Scientist: Burying a greasy side chain is favorable, but burying a polar one costs energy unless it finds a partner. How does a nanobody strike that balance on a small helical surface that mixes both kinds? The target is a Sel1 repeat family protein from Clostridia, possibly just one domain of it.

Target sequence: MRKPKKLRALIKRAKTGNLYAMYQLGICYQLGRRLPQDMNEATARIVRSAEGGYAPAIQWMEDYFFDDNADVQSIS

Starting nanobody (VHH): QLQLVESGGGLVQAGGSLRLSCTASGSTVGEGWFRQGPGKEREFVAYISVDSGSTYYADSVKGRFTISRDNAKNTLYLQMNSLKSEDTAVYYCAAKDATDSGKSVWGKGTRVTVSS

Folding the sequences together gives this model.
Amino acid sequence: MRKPKKLRALIKRAKTGNLYAMYQLGICYQLGRRLPQDMNEATARIVRSAEGGYAPAIQWMEDYFFDDNADVQSIS
Amino acid sequence: QLQLVESGGGLVQAGGSLRLSCTASGSTVGEGWFRQGPGKEREFVAYISVDSGSTYYADSVKGRFTISRDNAKNTLYLQMNSLKSEDTAVYYCAAKDATDSGKSVWGKGTRVTVSS
Repeated sequence: MRKPKKLRALIKRAKTGNLYAMYQLGICYQLGRRLPQDMNEATARIVRSAEGGYAPAIQWMEDYFFDDNADVQSIS
Repeated sequence: QLQLVESGGGLVQAGGSLRLSCTASGSTVGEGWFRQGPGKEREFVAYISVDSGSTYYADSVKGRFTISRDNAKNTLYLQMNSLKSEDTAVYYCAAKDATDSGKSVWGKGTRVTVSS
């Protein structure tokens, strides 16, 4: 199944080096929003954003990277 | 179940060096070091990706600490140089378990004390 147009645009921007898009794509994976939840993909995307210096991604590394409660909090 | 065992902590003089080790009992996808100083909240120190080898450091340790991995021994290292009294903390290794939905596993911690 093809992904929605807005999600495809987000993925494209992340691939071109947009640090905000990298972070947002990672959050989509973390929460399972518009994508199946996948913490391995979430981590990979957010770490790349943090490596580029994006402050929210850096804060995520410090606060949530090894926090299993993120998985529990996303279950509804 | 994935287990992490730290070693290498101790008492060291300011300006000195120390290397911490963390051996994992299973497959991981990412590993890091955190620390908690007396009366302080836990803080991130360093990260290494198992797949790519990419590393990331907190600003407070950048240029002084080096994270690395020996894949054959499944062992994570933190080389700490130019130690300061502010580096005094219990150091924890952490990893994401490759086989259990990305669950985090933490070591018990190893104490580093930097004296003047």

Colleague: The starting design has no reliably modelled way of sitting on it. All structures and binding effects here come from computation rather than experiment. Numbering runs sequentially along each chain, not by an antibody scheme, and each round mutates the incumbent, the best binder so far.

Scientist: What does S104F do, in the binder's CDR3 loop?

Colleague: It underperforms the starting design in silico. Neither the serine nor the phenylalanine version docks convincingly, so contacts cannot explain why.

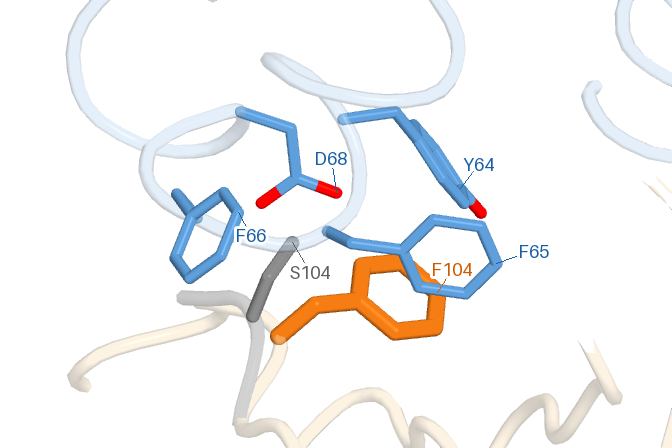
S104F, with the old binder laid onto the new pose, shows the old side chain in gray, the new one in orange and target Y64, F65, F66 and D68 in blue. These views use one predicted model apiece and draw its polar contacts as dashes; some don't hold up in repeat predictions, and the text doesn't count them.

Scientist: And Y47N, at the start of CDR2?

Colleague: The predicted effect is negative. A large aromatic side chain becomes a small amide, and the binder's placement remains uncertain.

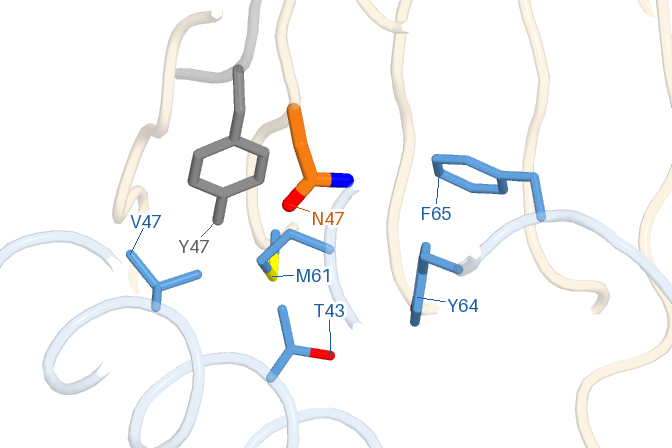
Binder Y47N with target T43, V47, M61, Y64 and F65.

Scientist: What about Y47T?

Colleague: That is also predicted to weaken binding. Threonine keeps a hydroxyl but lacks the ring and its reach, though no dependable pose shows whether that is the cause.

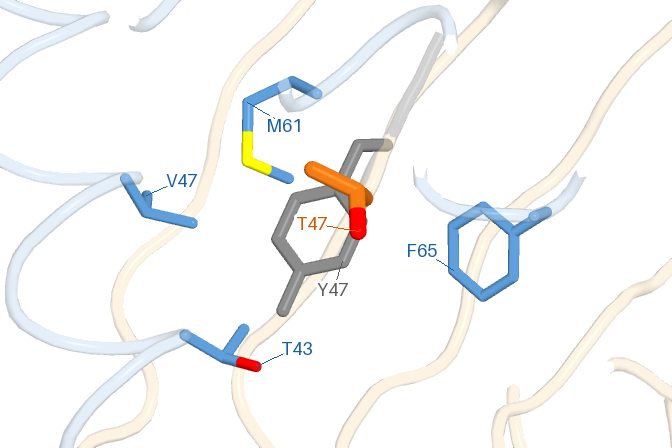
Binder Y47T with target T43, V47, M61 and F65.

Scientist: How does K96W fare, early in CDR3?

Colleague: It underperforms in silico. Trading a flexible, positive side chain for a bulky indole leaves the docking unresolved, with no contacts to interpret.

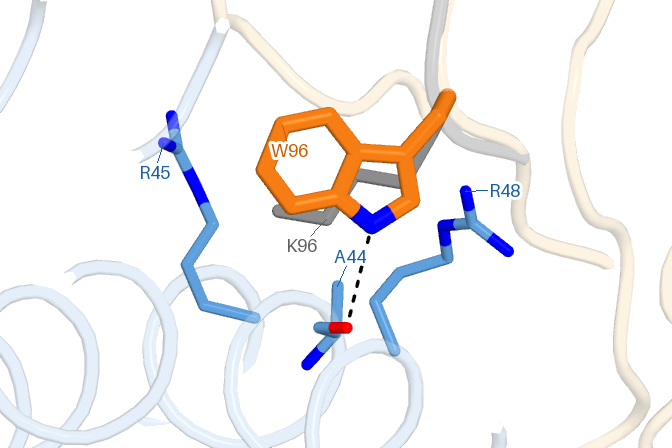
K96W near target A44, R45 and R48, with the old binder laid onto the new pose.

Scientist: And A94F, at the base of that loop?

Colleague: Its predicted effect is negative. A methyl grows into a benzyl group, but the complex is too uncertain to suggest a reason. The starting design remains the incumbent.

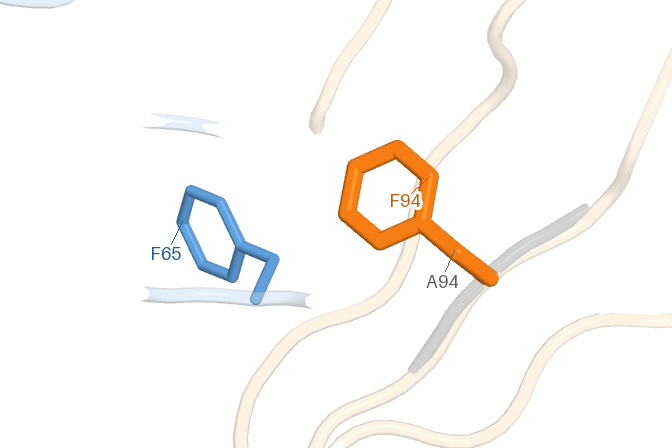
A94F near target F65, with the old binder laid onto the new pose.

Scientist: What does G30D do, in CDR1?

Colleague: It is predicted to strengthen binding greatly, and it is carried forward. The glycine version had no settled placement, whereas D30 hydrogen bonds to target Y64 and rests against the target's Y64 and F65, where a helix gives way to a loop. A short carboxylate is a good partner for a tyrosine hydroxyl. Replacing glycine may also restrict the binder's loop, and either effect could help define the pose.

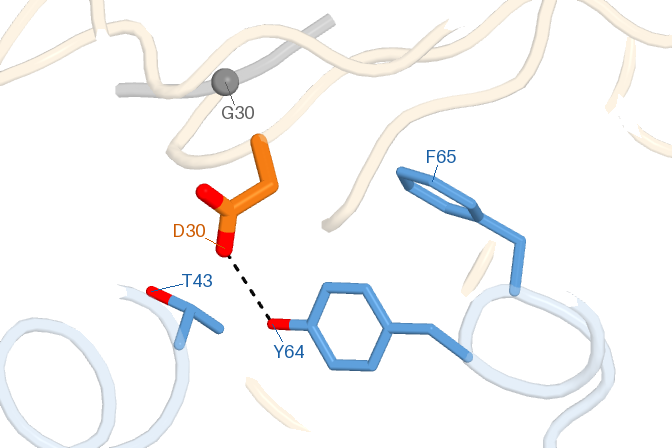
Binder G30D with target T43, Y64 and F65.

Scientist: With D30 in place, what about S104Y?

Colleague: The predicted effect is strongly negative. In the incumbent, S104 lies against target F65 and hydrogen bonds to its backbone, while bonding to target D67 through both side chain and backbone. With tyrosine, the model no longer places the binder reliably. Serine probably fits because its hydroxyl stays close to the main chain, where a ring would demand much more room.

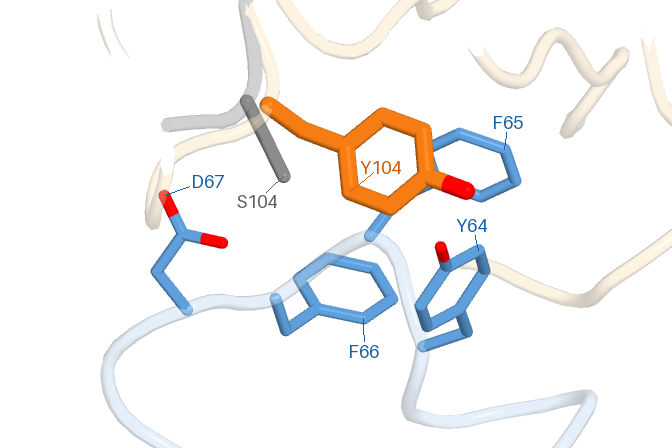
S104Y near target Y64, F65, F66 and D67, with the variant laid onto the earlier design's pose.

Scientist: And Y56N, just past CDR2?

Colleague: It underperforms by a wide margin in silico. Y56 covers target A50, E51 and M61, and the asparagine variant has no trustworthy pose. A small polar amide likely cannot replace a broad ring lying across those helical residues.

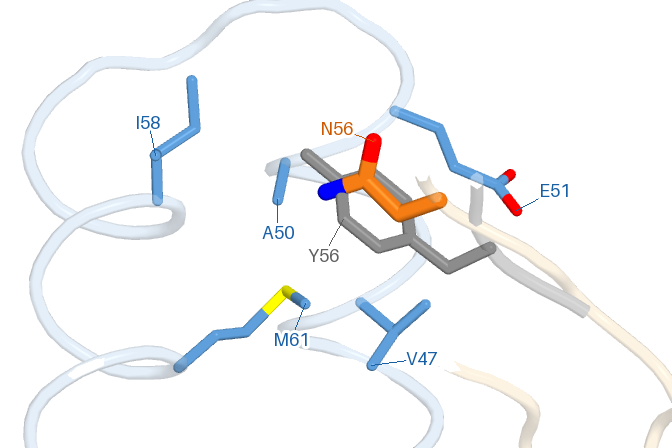
Binder Y56N with target V47, A50, E51, I58 and M61.

Scientist: How does Y47W compare?

Colleague: Predicted binding is essentially unchanged, so the incumbent keeps tyrosine. Y47 hydrogen bonds to target T43 and nestles among target V47, M61, Y64 and F65. Tryptophan touches all of these but drops the hydrogen bond, and binder D30 loses its contact with target F65. The larger aromatic surface may offset those losses.

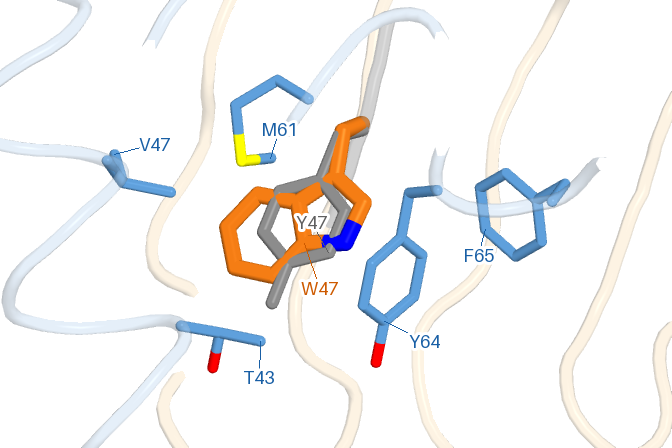
Binder Y47W with target T43, V47, M61, Y64 and F65.

Scientist: And Y47V?

Colleague: That is predicted to weaken binding sharply. Tyrosine's packing and its bond to target T43 give way to an uncertain pose. Since tryptophan is tolerated, I infer that being hydrophobic is insufficient here, and that the side chain needs a ring's reach and breadth.

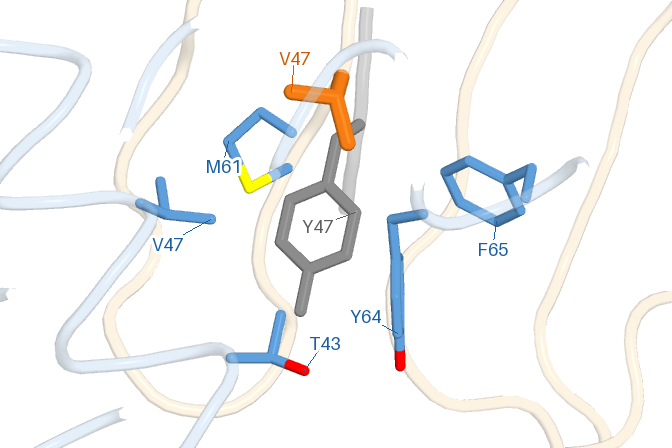
Binder Y47V with target T43, V47, M61, Y64 and F65.

Scientist: What happens with D30Y?

Colleague: It has a large negative predicted effect. Aspartate's bond to target Y64 disappears, and the tyrosine lies against target T43, V47 and F65 in a shifted pose. Binder Y47 loses its bond to target T43 and its contact with target Y64, while binder D51 loses its bond to target N40. The new ring seems to compete for surface that Y47 already occupies.

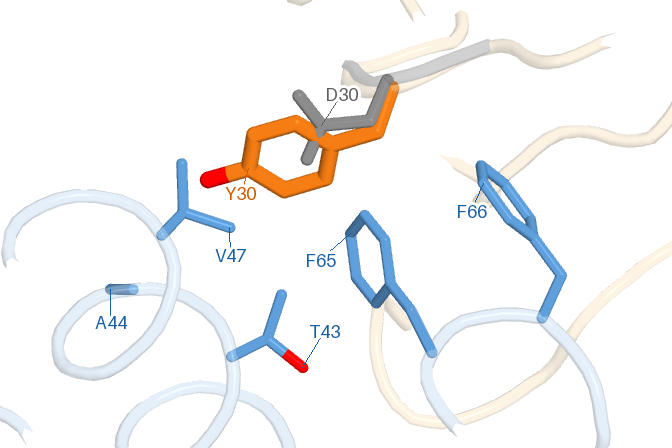
D30Y near target T43, A44, V47, F65 and F66, with the old binder laid onto the new pose.

Scientist: What about K96R, which keeps the charge?

Colleague: In silico, it underperforms badly. K96 runs along target Y64 and F65, hydrogen bonds to the Y64 backbone and forms a salt bridge with target D67. Arginine still touches and hydrogen bonds to Y64, but loses F65 and the salt bridge. Its longer side chain and flat tip apparently cannot put the charge where lysine does.

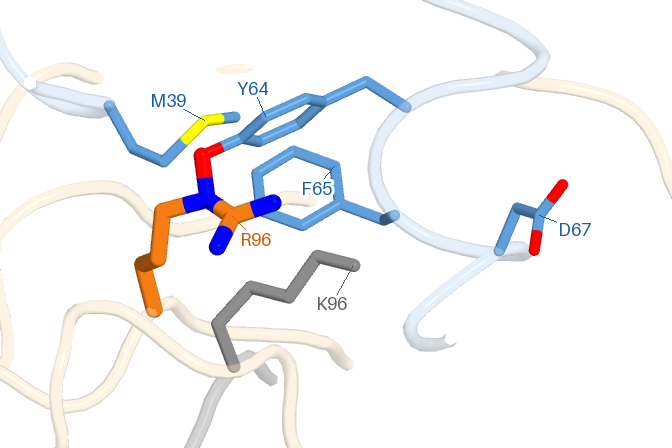
Binder K96R with target M39, Y64, F65 and D67.

Scientist: And S54R, in CDR2?

Colleague: It outperforms the incumbent in silico. Serine has no consistent contact, whereas arginine hydrogen bonds to target T43 and to both the side chain and backbone of target N40, and leans on target A44 and V47. Its long stem and hydrogen-donating tip plausibly suit this partly greasy, partly polar stretch of helix, outweighing the lost bond between binder D51 and target N40. The incumbent is now G30D/S54R.

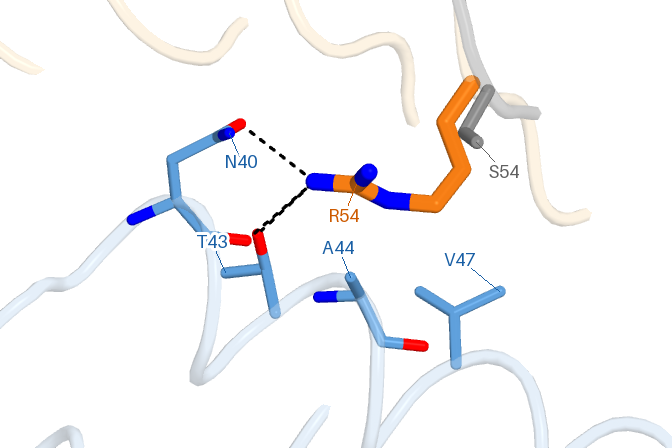
Binder S54R with target N40, T43, A44 and V47.

Scientist: On that background, what does Y47I do?

Colleague: The predicted effect is heavily negative. Without the tyrosine spanning target T43, V47, M61, Y64 and F65, no credible docking emerges. Isoleucine is larger than valine, but presumably still too short and branched to stand in for a ring.

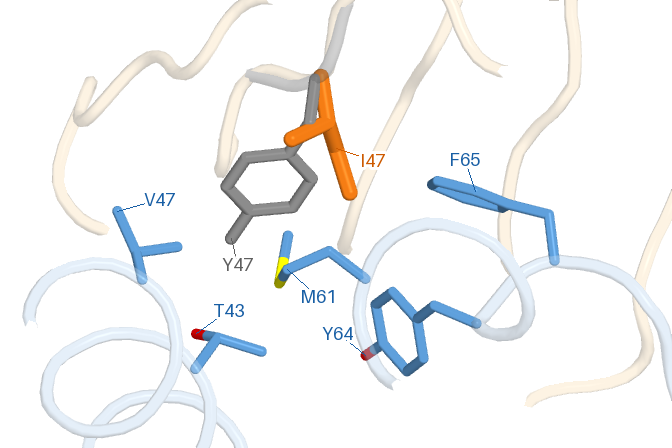
Y47I near target T43, V47, M61, Y64 and F65, with the variant laid onto the earlier design's pose.

Scientist: And D30I?

Colleague: It is predicted to weaken binding severely. Isoleucine cannot make aspartate's hydrogen bond to target Y64, and the pose becomes unreliable. Together with D30Y, this suggests that simply replacing glycine is not enough, and that a short polar side chain matters.

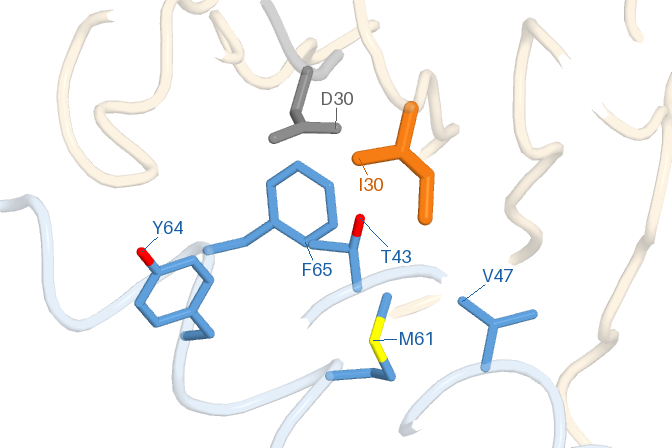
Binder D30I with target T43, V47, M61, Y64 and F65.

Scientist: How does the Y56I round go?

Colleague: The variant greatly underperforms in silico. In this incumbent, Y56 contacts target V47, A50, E51 and M61, and isoleucine keeps all but M61. Elsewhere, binder Y47 loses its bond to target T43 and its contact with target Y64. Binder R54 loses its bond to the target N40 backbone and comes near target R48, another positive charge. The tyrosine may therefore help hold its neighbors in position.

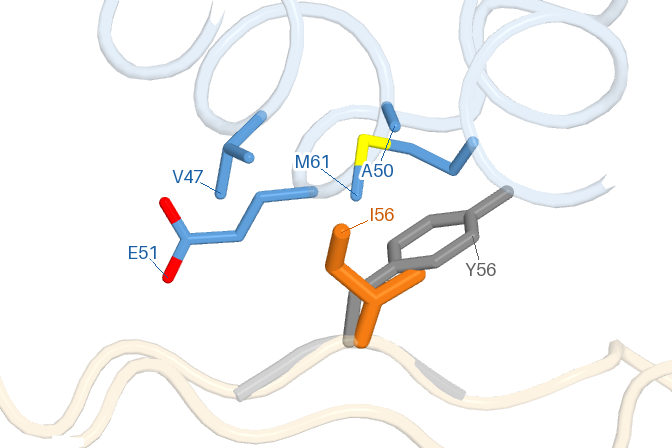
Y56I near target V47, A50, E51 and M61, with the old binder laid onto the new pose.

Scientist: And Y56V?

Colleague: Again the predicted effect is strongly negative. Valine keeps target A50, E51 and M61 but loses target V47. Binder Y47 and R54 suffer the same losses as with isoleucine, and R54 now presses against the like-charged target R48. A new contact between binder F44 and target I58 does not compensate. Because valine retains M61, the shared problem looks like the missing ring and the resulting rearrangement.

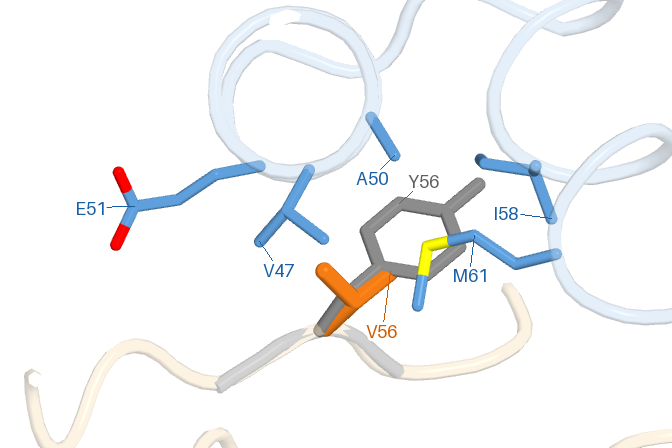
Y56V near target V47, A50, E51, I58 and M61, with the old binder laid onto the new pose.

Scientist: What about E31D, in CDR1?

Colleague: The predicted effect is neutral, and E31 stays. Either acid only grazes target F65, so shortening the side chain probably alters little at the interface.

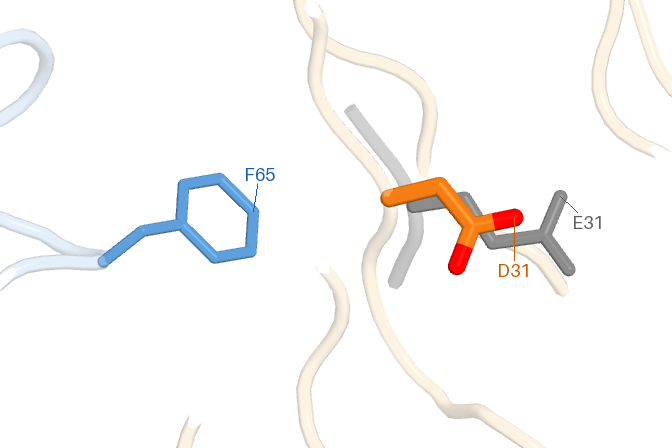
Binder E31D with target F65.

Scientist: And G32E, next door?

Colleague: It is predicted to weaken binding greatly. Glycine hardly reaches target F65, while glutamate sits against it. However, binder Y47 loses contact with target Y64 and F65, and binder R54 loses its bond to the target N40 backbone. The added side chain likely crowds the aromatic cluster, and it brings a charge to a greasy patch.

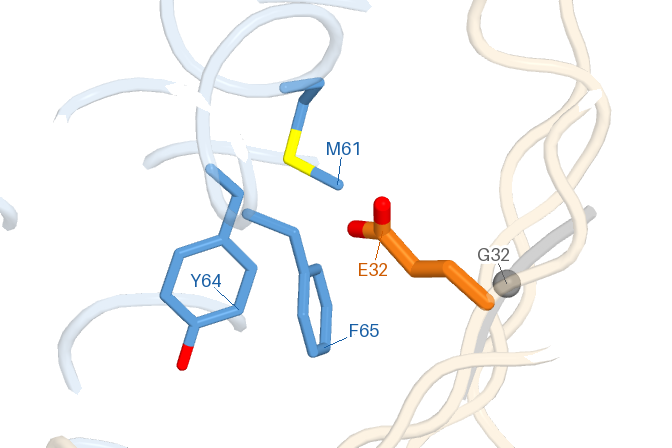
Binder G32E with target M61, Y64 and F65.

Scientist: Which design comes out best overall?

Colleague: G30D/S54R, which far outperforms the starting design in silico and has a confidently modelled interface.

Its sequence is: QLQLVESGGGLVQAGGSLRLSCTASGSTVDEGWFRQGPGKEREFVAYISVDSGRTYYADSVKGRFTISRDNAKNTLYLQMNSLKSEDTAVYYCAAKDATDSGKSVWGKGTRVTVSS

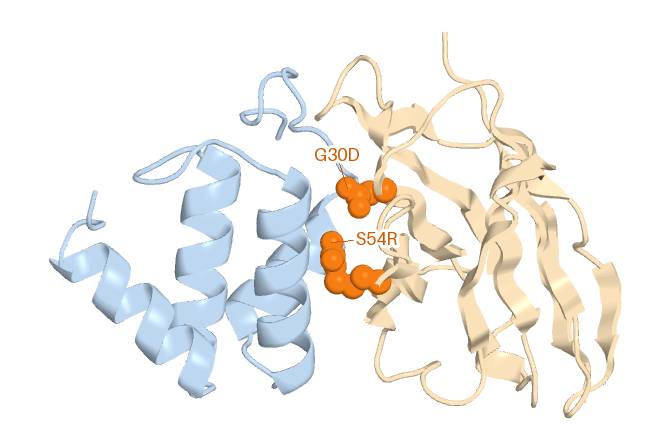
The whole final complex, with the target in pale blue, the binder in pale orange and the G30D/S54R side chains as orange spheres.

Scientist: So what does this target want from a binder?

Colleague: The predictions favor broad rings over its helical face. Binder position 47 takes tyrosine or tryptophan against target V47, M61, Y64 and F65, and position 56 prefers tyrosine over target V47, A50, E51 and M61. Binder F34, R42, A94 and W106 surround the target's F65 and F66 loop, and binder F44 touches target E62, although no round tests these in a settled pose.

Around that core, they favor polar side chains of matching length: a short aspartate at binder position 30 for target Y64, a long arginine at 54 for target N40 and T43, and lysine at 96 and serine at 104 for target D67 and the nearby backbone. Position 31 accepts either acid.

They disfavor small or branched replacements for the rings at binder positions 47 and 56, bulky hydrophobic residues at 30, rings at 104 and glutamate in place of glycine at 32. Even arginine for lysine at 96 is costly in the model, so keeping the charge is no guarantee of keeping the fit.